Engineer: The target is an XRE family transcriptional regulator from Burkholderiales.

Target sequence: MREKRRATTLTRARAFGQRASDVRVDWFRLLDQLKDEGYSLYDVSFFTEIPKSTLIGYKNGSQPPYHQGLCLVQFWAEATGNGIADVPTVNQFSFMA

Starting nanobody, numbered sequentially like the target: QVQLVESGGGLVQAGGSLRLSCTASGRTSGIYSMAWFRQAPGKEREFLATVFLSSGREYYMDSVKGRFTISRDKGKNTVYLQMDSLKPEDTAVYYCTANVAKGGKYKYWGQGTQVTVSS

Folding the sequences together gives this model.
Amino acid sequence: MREKRRATTLTRARAFGQRASDVRVDWFRLLDQLKDEGYSLYDVSFFTEIPKSTLIGYKNGSQPPYHQGLCLVQFWAEATGNGIADVPTVNQFSFMA
Amino acid sequence: QVQLVESGGGLVQAGGSLRLSCTASGRTSGIYSMAWFRQAPGKEREFLATVFLSSGREYYMDSVKGRFTISRDKGKNTVYLQMDSLKPEDTAVYYCTANVAKGGKYKYWGQGTQVTVSS
Repeated sequence: MREKRRATTLTRARAFGQRASDVRVDWFRLLDQLKDEGYSLYDVSFFTEIPKSTLIGYKNGSQPPYHQGLCLVQFWAEATGNGIADVPTVNQFSFMA
Repeated sequence: QVQLVESGGGLVQAGGSLRLSCTASGRTSGIYSMAWFRQAPGKEREFLATVFLSSGREYYMDSVKGRFTISRDKGKNTVYLQMDSLKPEDTAVYYCTANVAKGGKYKYWGQGTQVTVSS
């Protein structure tokens, strides 16, 4: 099977022995990148209709439900000019080589 | 570098309507949203409405929701603000702005168009 040379986050995770289920969106980094574009948590709350207190929870490790997560990633992609495949990720489990 | 030009302002009686236009030119490929602000004499610039160009999502401040409509011309770098049921309190200079990927929030601004609503 042909593997993309500019590896996506999921393809990169598989190259290091990770499963796709072990890799999650890095909501802290995503929201931090939005802050770097000038969007405070208040601004993000306004444009996504997610309460600010809930967004603070996502920064601190809570997982958004699917539709809120999709909304955040879509807003992030638009604001940063990135594709969905470029979304920041984190490995929630340790790896073994 | 992006240039924005507003048009369509003018004098209108209370209860009337106006449609403002804003056209972006230059390096427009990175624009992901466009928005309208206004500034009345002696007041700070006020956000009114925005549209995201890829998704088409629209957002409005409560003060204009139901009276103002933002829209865009598909395939062009033009957005519109349809203003209905105008009130003297809507008298202001209206500004168009654009957000550019990796360029920060509201980087580019037009010179504005005057809207005057008489009673």

Analyst: Every structure and outcome we discuss comes from computational prediction rather than measurement.

Engineer: What does Tyr32Phe/Tyr59His/Gly104Thr do to the binder?

Analyst: It comes out about level with the start. The changes touch CDR1, CDR2 and CDR3 respectively, but neither sequence has a reliable placement on the target. The start remains the parent sequence.

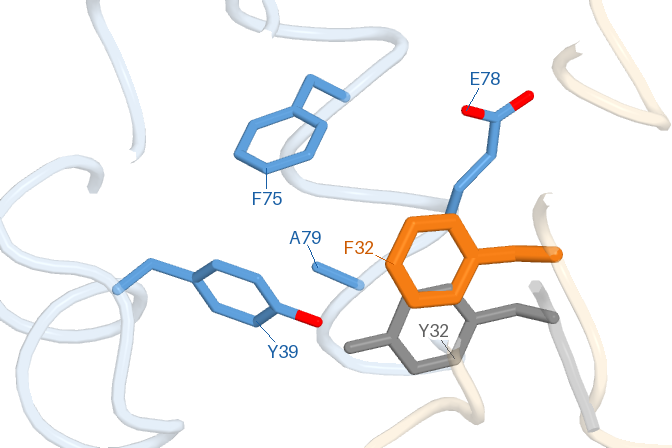
Tyr32Phe, with the old side chain in gray, the new one in orange, and target Tyr39, Phe75, Glu78 and Ala79 in blue. Throughout, dashed lines are the polar contacts of just the one model drawn; the description keeps to bonds found in a majority of the models.

Engineer: What about Tyr106Arg in CDR3?

Analyst: It underperforms in silico and is dropped. A positive charge replaces an aromatic ring, but with neither version docked convincingly, contacts cannot explain the loss.

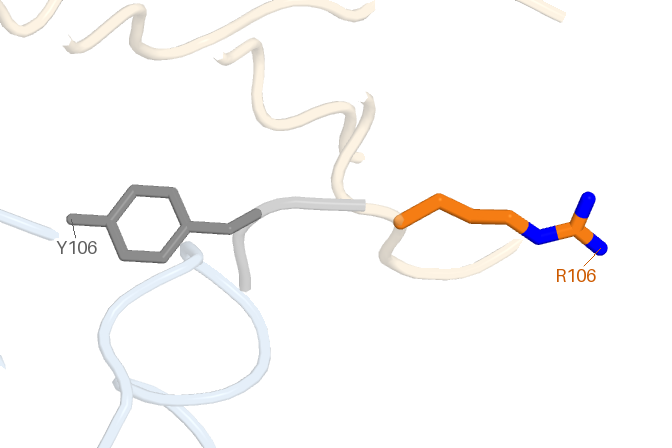
Tyr106Arg, with the old binder laid onto the new pose and no target residue close enough to draw.

Engineer: And Tyr32Asn/Ala101Pro/Lys102Arg?

Analyst: That is a large predicted gain, and it becomes the parent sequence. A defined interface appears. In CDR1, Asn32 hydrogen-bonds to the backbone of target Glu78 and Ala79, a job that suits a small amide. In CDR3, Pro101 rests against target Thr80 and may stiffen the loop, while the backbone of Arg102 bonds to target Glu37. This design alone cannot divide the credit.

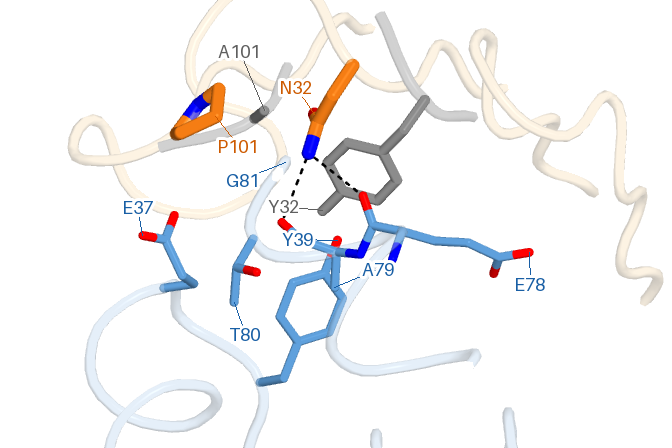
Tyr32Asn and Ala101Pro, with target Glu37, Glu78, Ala79 and Thr80.

Engineer: How does Phe52Lys fare in CDR2?

Analyst: It brings a large predicted loss. Phe52 lies against target Phe47, Phe75, Glu78 and Ala79, and with lysine the binder has no dependable placement. A flexible, charged chain is probably a poor substitute for a ring on this largely nonpolar patch.

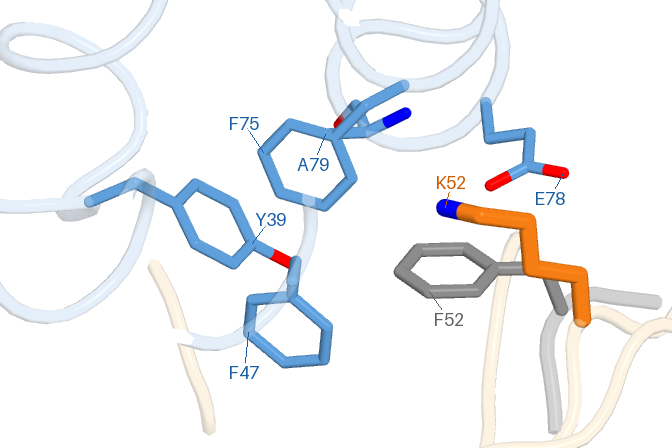
Phe52Lys laid onto the earlier design's pose, with target Phe47, Phe75, Glu78 and Ala79.

Engineer: What happens with Tyr59Arg, in the same loop?

Analyst: The design underperforms badly in silico. Tyr59 contacts target Phe46 and Phe47 and hydrogen-bonds to Glu78. Arginine keeps both aromatic neighbors and trades that bond for one to the Phe46 backbone, plus a salt bridge with target Glu49. Binder Asn32, Ser55 and Arg57 also gain contacts, so the contacts do not explain the loss. Tyr59 stays.

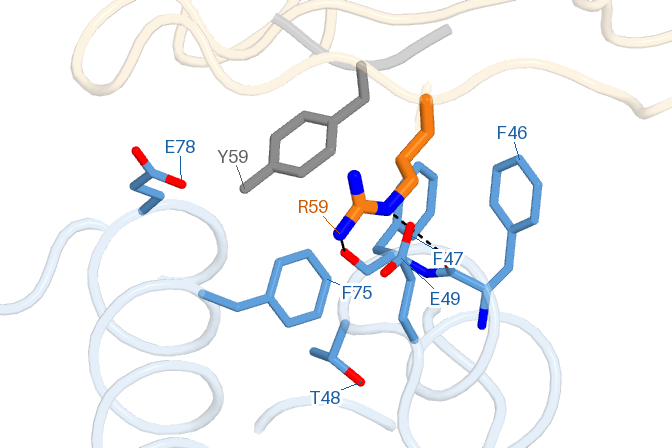
Tyr59Arg, with target Phe46, Phe47, Glu49 and Glu78.

Engineer: And Asn32Ser?

Analyst: A predicted loss, so asparagine stays. Its hydrogen bonds to the backbone of target Glu78 and Ala79 give way to a glancing touch. Serine is polar too, but seems too short to bridge the gap.

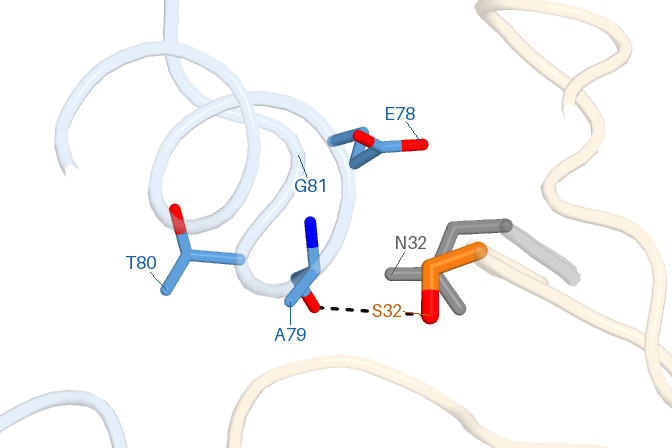
Asn32Ser, with target Glu78, Ala79, Thr80 and Gly81.

Engineer: What does Tyr59His do on its own?

Analyst: The prediction is essentially unchanged, and the parent sequence stands. Histidine still sits against target Phe46 and Phe47 but lacks tyrosine's hydrogen bond to Glu78, which suggests that this bond is dispensable.

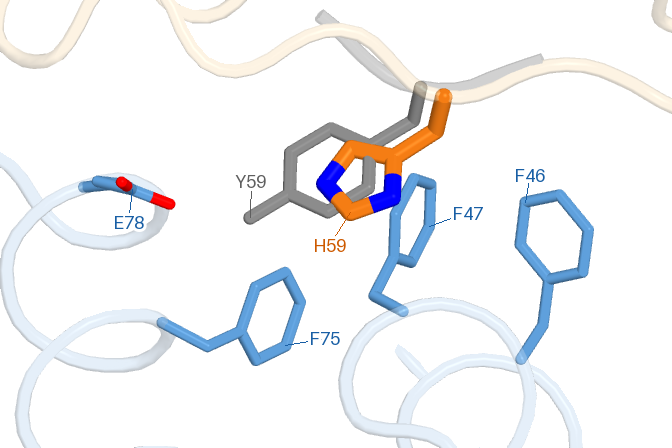
Tyr59His, with target Phe46, Phe47, Phe75 and Glu78.

Engineer: And Tyr59Gln?

Analyst: It outperforms the parent sequence in silico and replaces it. Glutamine gives up the bond to target Glu78, keeps the packing against Phe46 and Phe47, and hydrogen-bonds to the Phe46 backbone. The binder's own framework Phe47 now meets target Phe47, whose backbone gains a bond from binder Arg57. Arginine at 59 also reaches the Phe46 backbone, so the advantage may lie in doing so with a smaller, neutral side chain.

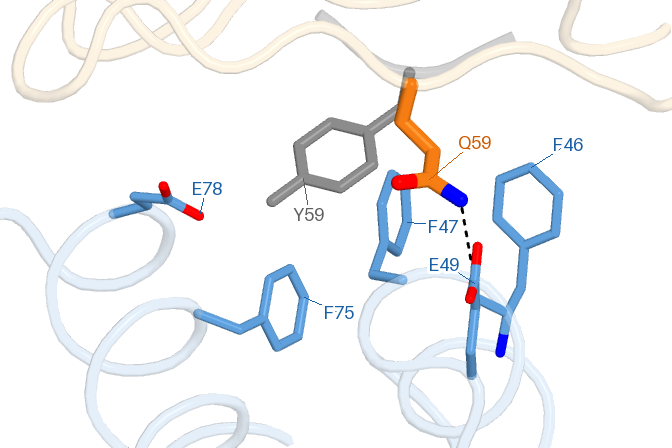
Tyr59Gln, with target Phe46, Phe47, Glu49 and Glu78.

Engineer: How about Phe52Gln?

Analyst: The predicted loss is large. The ring in the parent sequence covers target Phe47, Phe75 and Glu78, whereas the glutamine design finds no convincing pose. Since a neutral replacement fails as lysine does, the missing ring is a likelier cause than charge alone.

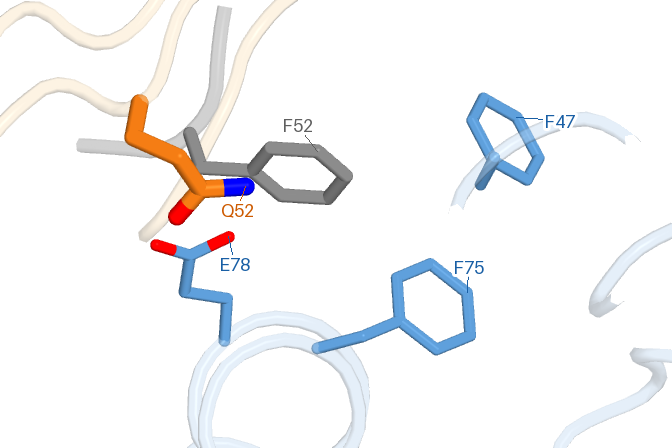
Phe52Gln, with target Phe47, Phe75 and Glu78.

Engineer: What comes of Arg57Lys/Pro101Leu/Gly104Val?

Analyst: It underperforms by a wide margin in silico, with no reliable docking. In the parent sequence, Arg57 of CDR2 bonds to the backbone of target Phe47 and forms a salt bridge with Glu78. Pro101 leans on target Thr80, and Gly104 grazes target Glu37. Lysine keeps the charge without arginine's branched bonding group, and the other changes add bulk to CDR3. Any of them could be responsible.

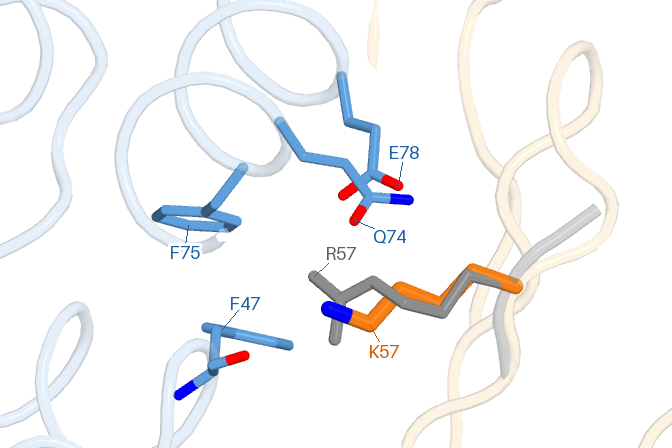
Arg57Lys laid onto the earlier design's pose, with target Phe47, Gln74, Phe75 and Glu78.

Engineer: And Arg57Tyr alone?

Analyst: That gives a large predicted loss. Tyrosine retains the bond to the target Phe47 backbone but cannot form the salt bridge with Glu78. The two Phe47 rings also part, while binder Ser54, Ser55 and Gln59 pick up hydrogen bonds. Those apparently cannot replace the charge pairing.

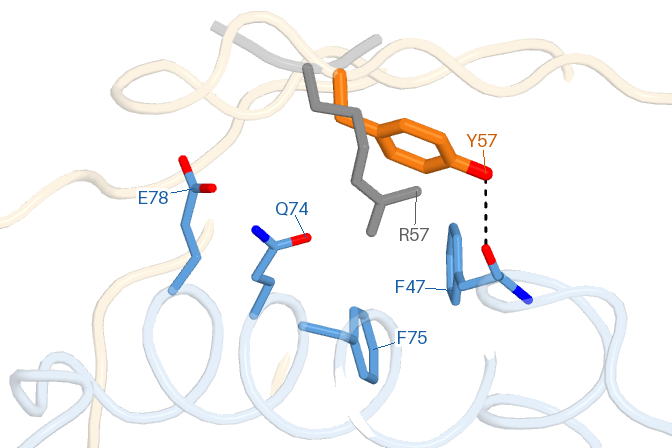
Arg57Tyr, with target Phe47, Gln74, Phe75 and Glu78.

Engineer: Where does Arg57Ile/Gln59Glu/Lys105Gln land?

Analyst: Far below the parent sequence in silico, without a trustworthy pose. It alters Arg57, the partner of target Glu78, and Gln59, which bonds to target Phe46. It also removes Lys105 of CDR3, which contacts target Glu37, Gly38 and Tyr39 and pairs with Asp43. Each change makes the binder more negative, plausibly a poor match for this acidic surface, but none is isolated.

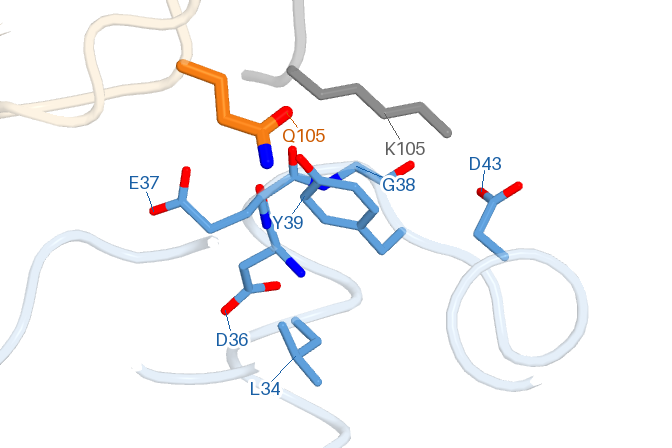
Lys105Gln laid onto the earlier design's pose, with target Glu37, Gly38, Tyr39 and Asp43.

Engineer: What about Asn32Tyr, restoring the starting residue?

Analyst: It strongly underperforms in silico. Tyrosine presses against target Glu78 and Ala79 and bonds to Tyr39, but asparagine's backbone bonds are gone. Binder Phe52 and Ser55 lose contact with target Glu78, although Gln59, Pro101 and Arg102 gain contacts elsewhere. The bulky ring may displace CDR2, and the result supports a role for Asn32 in the earlier gain.

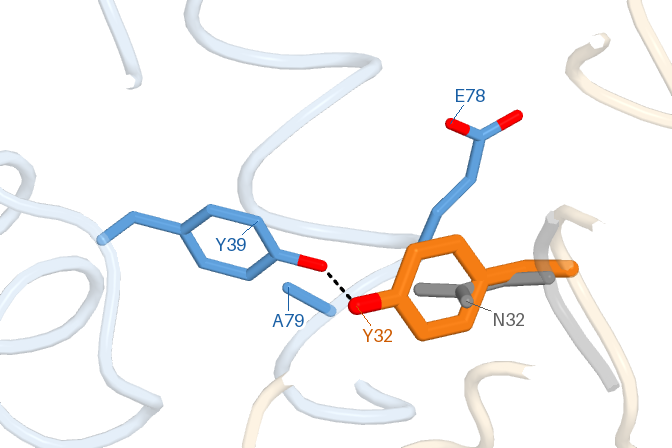
Asn32Tyr, with the old binder laid onto the new pose beside target Tyr39, Glu78 and Ala79.

Engineer: How does Asn99His/Tyr106Arg/Lys107Tyr do in CDR3?

Analyst: It is a predicted gain and becomes the parent sequence. Beforehand, Asn99 bonds to target Tyr39, Tyr106 only brushes target Phe47, and Lys107 has no steady partner. All three new residues pack around target Glu37: His99 hydrogen-bonds to it, Tyr107 bonds to its backbone, and Arg106 forms a salt bridge with it while bonding to the Asp36 backbone. Binder Arg102 adds bonds to target Thr80 and Asn82, Phe52 shifts from target Phe75 to Ala79, and the Phe47 rings separate.

Tyr106Arg alone is a predicted loss in the starting sequence, so its effect may depend on context, and its share here is unknown.

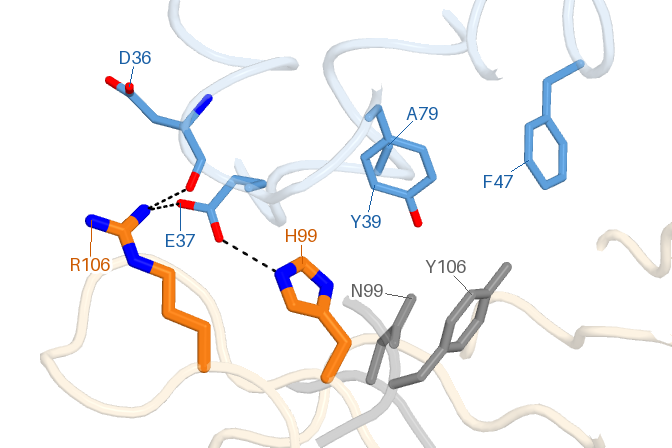
Asn99His and Tyr106Arg, with target Asp36, Glu37, Tyr39 and Phe47.

Engineer: And Phe52Gly/Arg57Ala/Arg106Lys?

Analyst: A large predicted loss follows, and the placement becomes uncertain. Glycine and alanine strip away the ring and charge that engage target Phe47 and Glu78. Lysine at 106 stays positive but may not reproduce arginine's bonds to target Asp36 and Glu37. Earlier single changes make 52 and 57 plausible causes, leaving the effect of 106 unresolved.

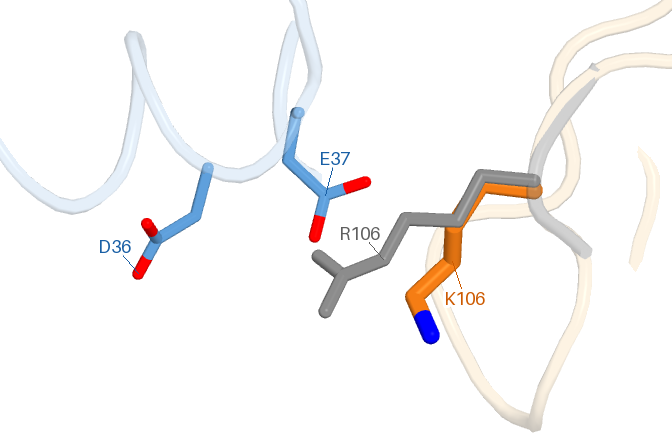
Arg106Lys laid onto the earlier design's pose, with target Asp36 and Glu37.

Engineer: What is the result for Thr50Ser/Phe52Tyr/Tyr107Arg?

Analyst: It underperforms heavily in silico, with no settled pose. Thr50 in CDR2, which touches target Phe47, loses a methyl group. Phe52 gains a hydroxyl near target Phe47 and Ala79, and position 107 loses the ring lying against target Glu37. Even the conservative changes could disturb close packing, but their effects cannot be separated.

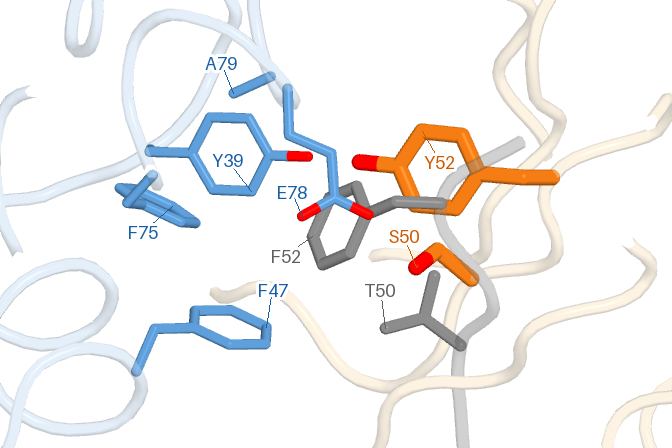
Phe52Tyr and Thr50Ser, with target Phe47, Phe75, Glu78 and Ala79.

Engineer: How about Ser54Arg/Gln59Tyr/Tyr107Asp?

Analyst: The outcome is a large predicted loss. In CDR2, Ser54 hardly reaches target Glu78, while arginine bonds to the backbone of target Ala77 and Asn82. Tyr59 packs against target Phe46 and Phe47 as glutamine does. Asp107 loses tyrosine's hold on target Glu37, perhaps through charge repulsion, and binder Arg57 and Arg102 each lose a bond to the target backbone. No single change can be blamed.

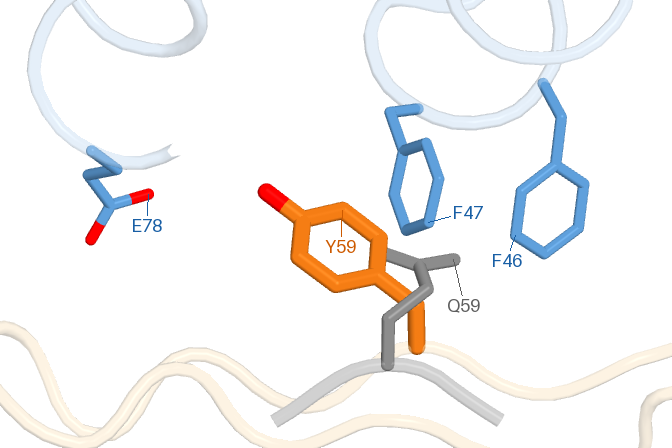
Gln59Tyr, with target Phe46, Phe47 and Glu78.

Engineer: And Asn32Leu/Ser54Asn/Pro101Ser?

Analyst: It underperforms the parent sequence in silico. Leucine meets target Thr80, but its nonpolar side chain cannot make asparagine's bonds to Glu78 and Ala79. Ser101 only skims target Glu37 and Thr80, giving up proline's packing, and binder Arg102 loses its bonds to both. Asn54 adds a bond to the target Ala77 backbone, but the new contacts apparently do not offset the combined losses.

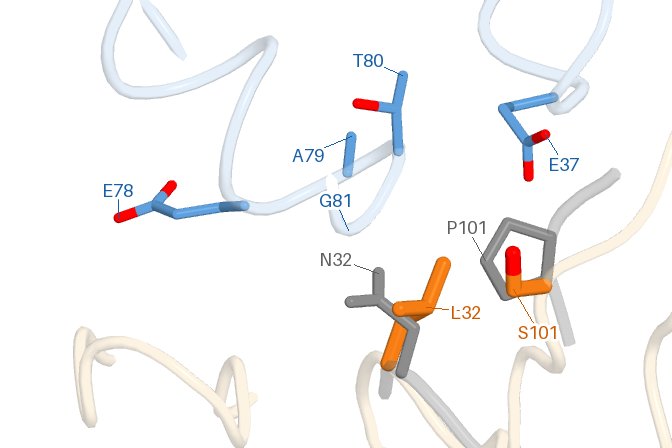
Asn32Leu and Pro101Ser, with target Glu37, Glu78, Ala79 and Thr80.

Engineer: Which design is best overall?

Analyst: The one carrying Tyr32Asn/Tyr59Gln/Asn99His/Ala101Pro/Lys102Arg/Tyr106Arg/Lys107Tyr. It far outperforms the start in silico, with a confidently predicted interface.

Its sequence: QVQLVESGGGLVQAGGSLRLSCTASGRTSGINSMAWFRQAPGKEREFLATVFLSSGREQYMDSVKGRFTISRDKGKNTVYLQMDSLKPEDTAVYYCTAHVPRGGKRYYWGQGTQVTVSS

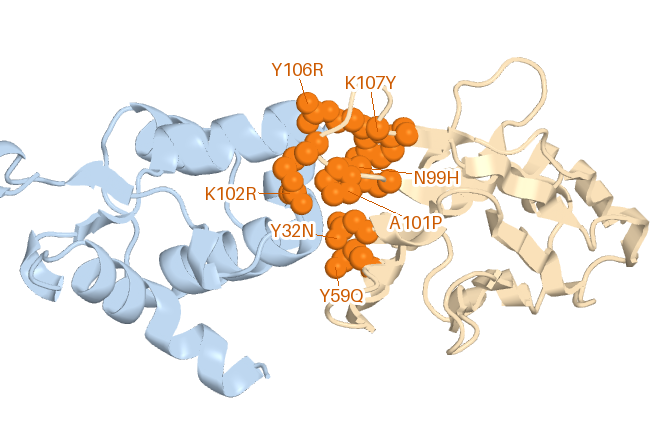
The whole final complex, with the target in pale blue, the binder in pale orange and side chains that differ from the start as orange spheres.

Engineer: What does this target want from a binder?

Analyst: The predictions favor packing against its Phe46 and Phe47, with positive or hydrogen-bonding partners for its Glu37 and Glu78. Single changes give the clearest support to four binder residues: Phe52 for its nonpolar ring, Arg57 for its salt bridge, Asn32 for a compact amide that reaches the target backbone, and neutral Gln59 beside the aromatic pair. With support only as groups, His99, Arg106 and Tyr107 surround target Glu37, while Pro101 and Arg102 engage the region around target Thr80.

The predictions disfavor lysine or glutamine at 52, a shorter or much bulkier residue at 32, arginine at 59, and giving up Arg57. Added acidic residues also look unfavorable, though they appear only alongside other changes. Extra contacts alone are no assurance of a predicted gain.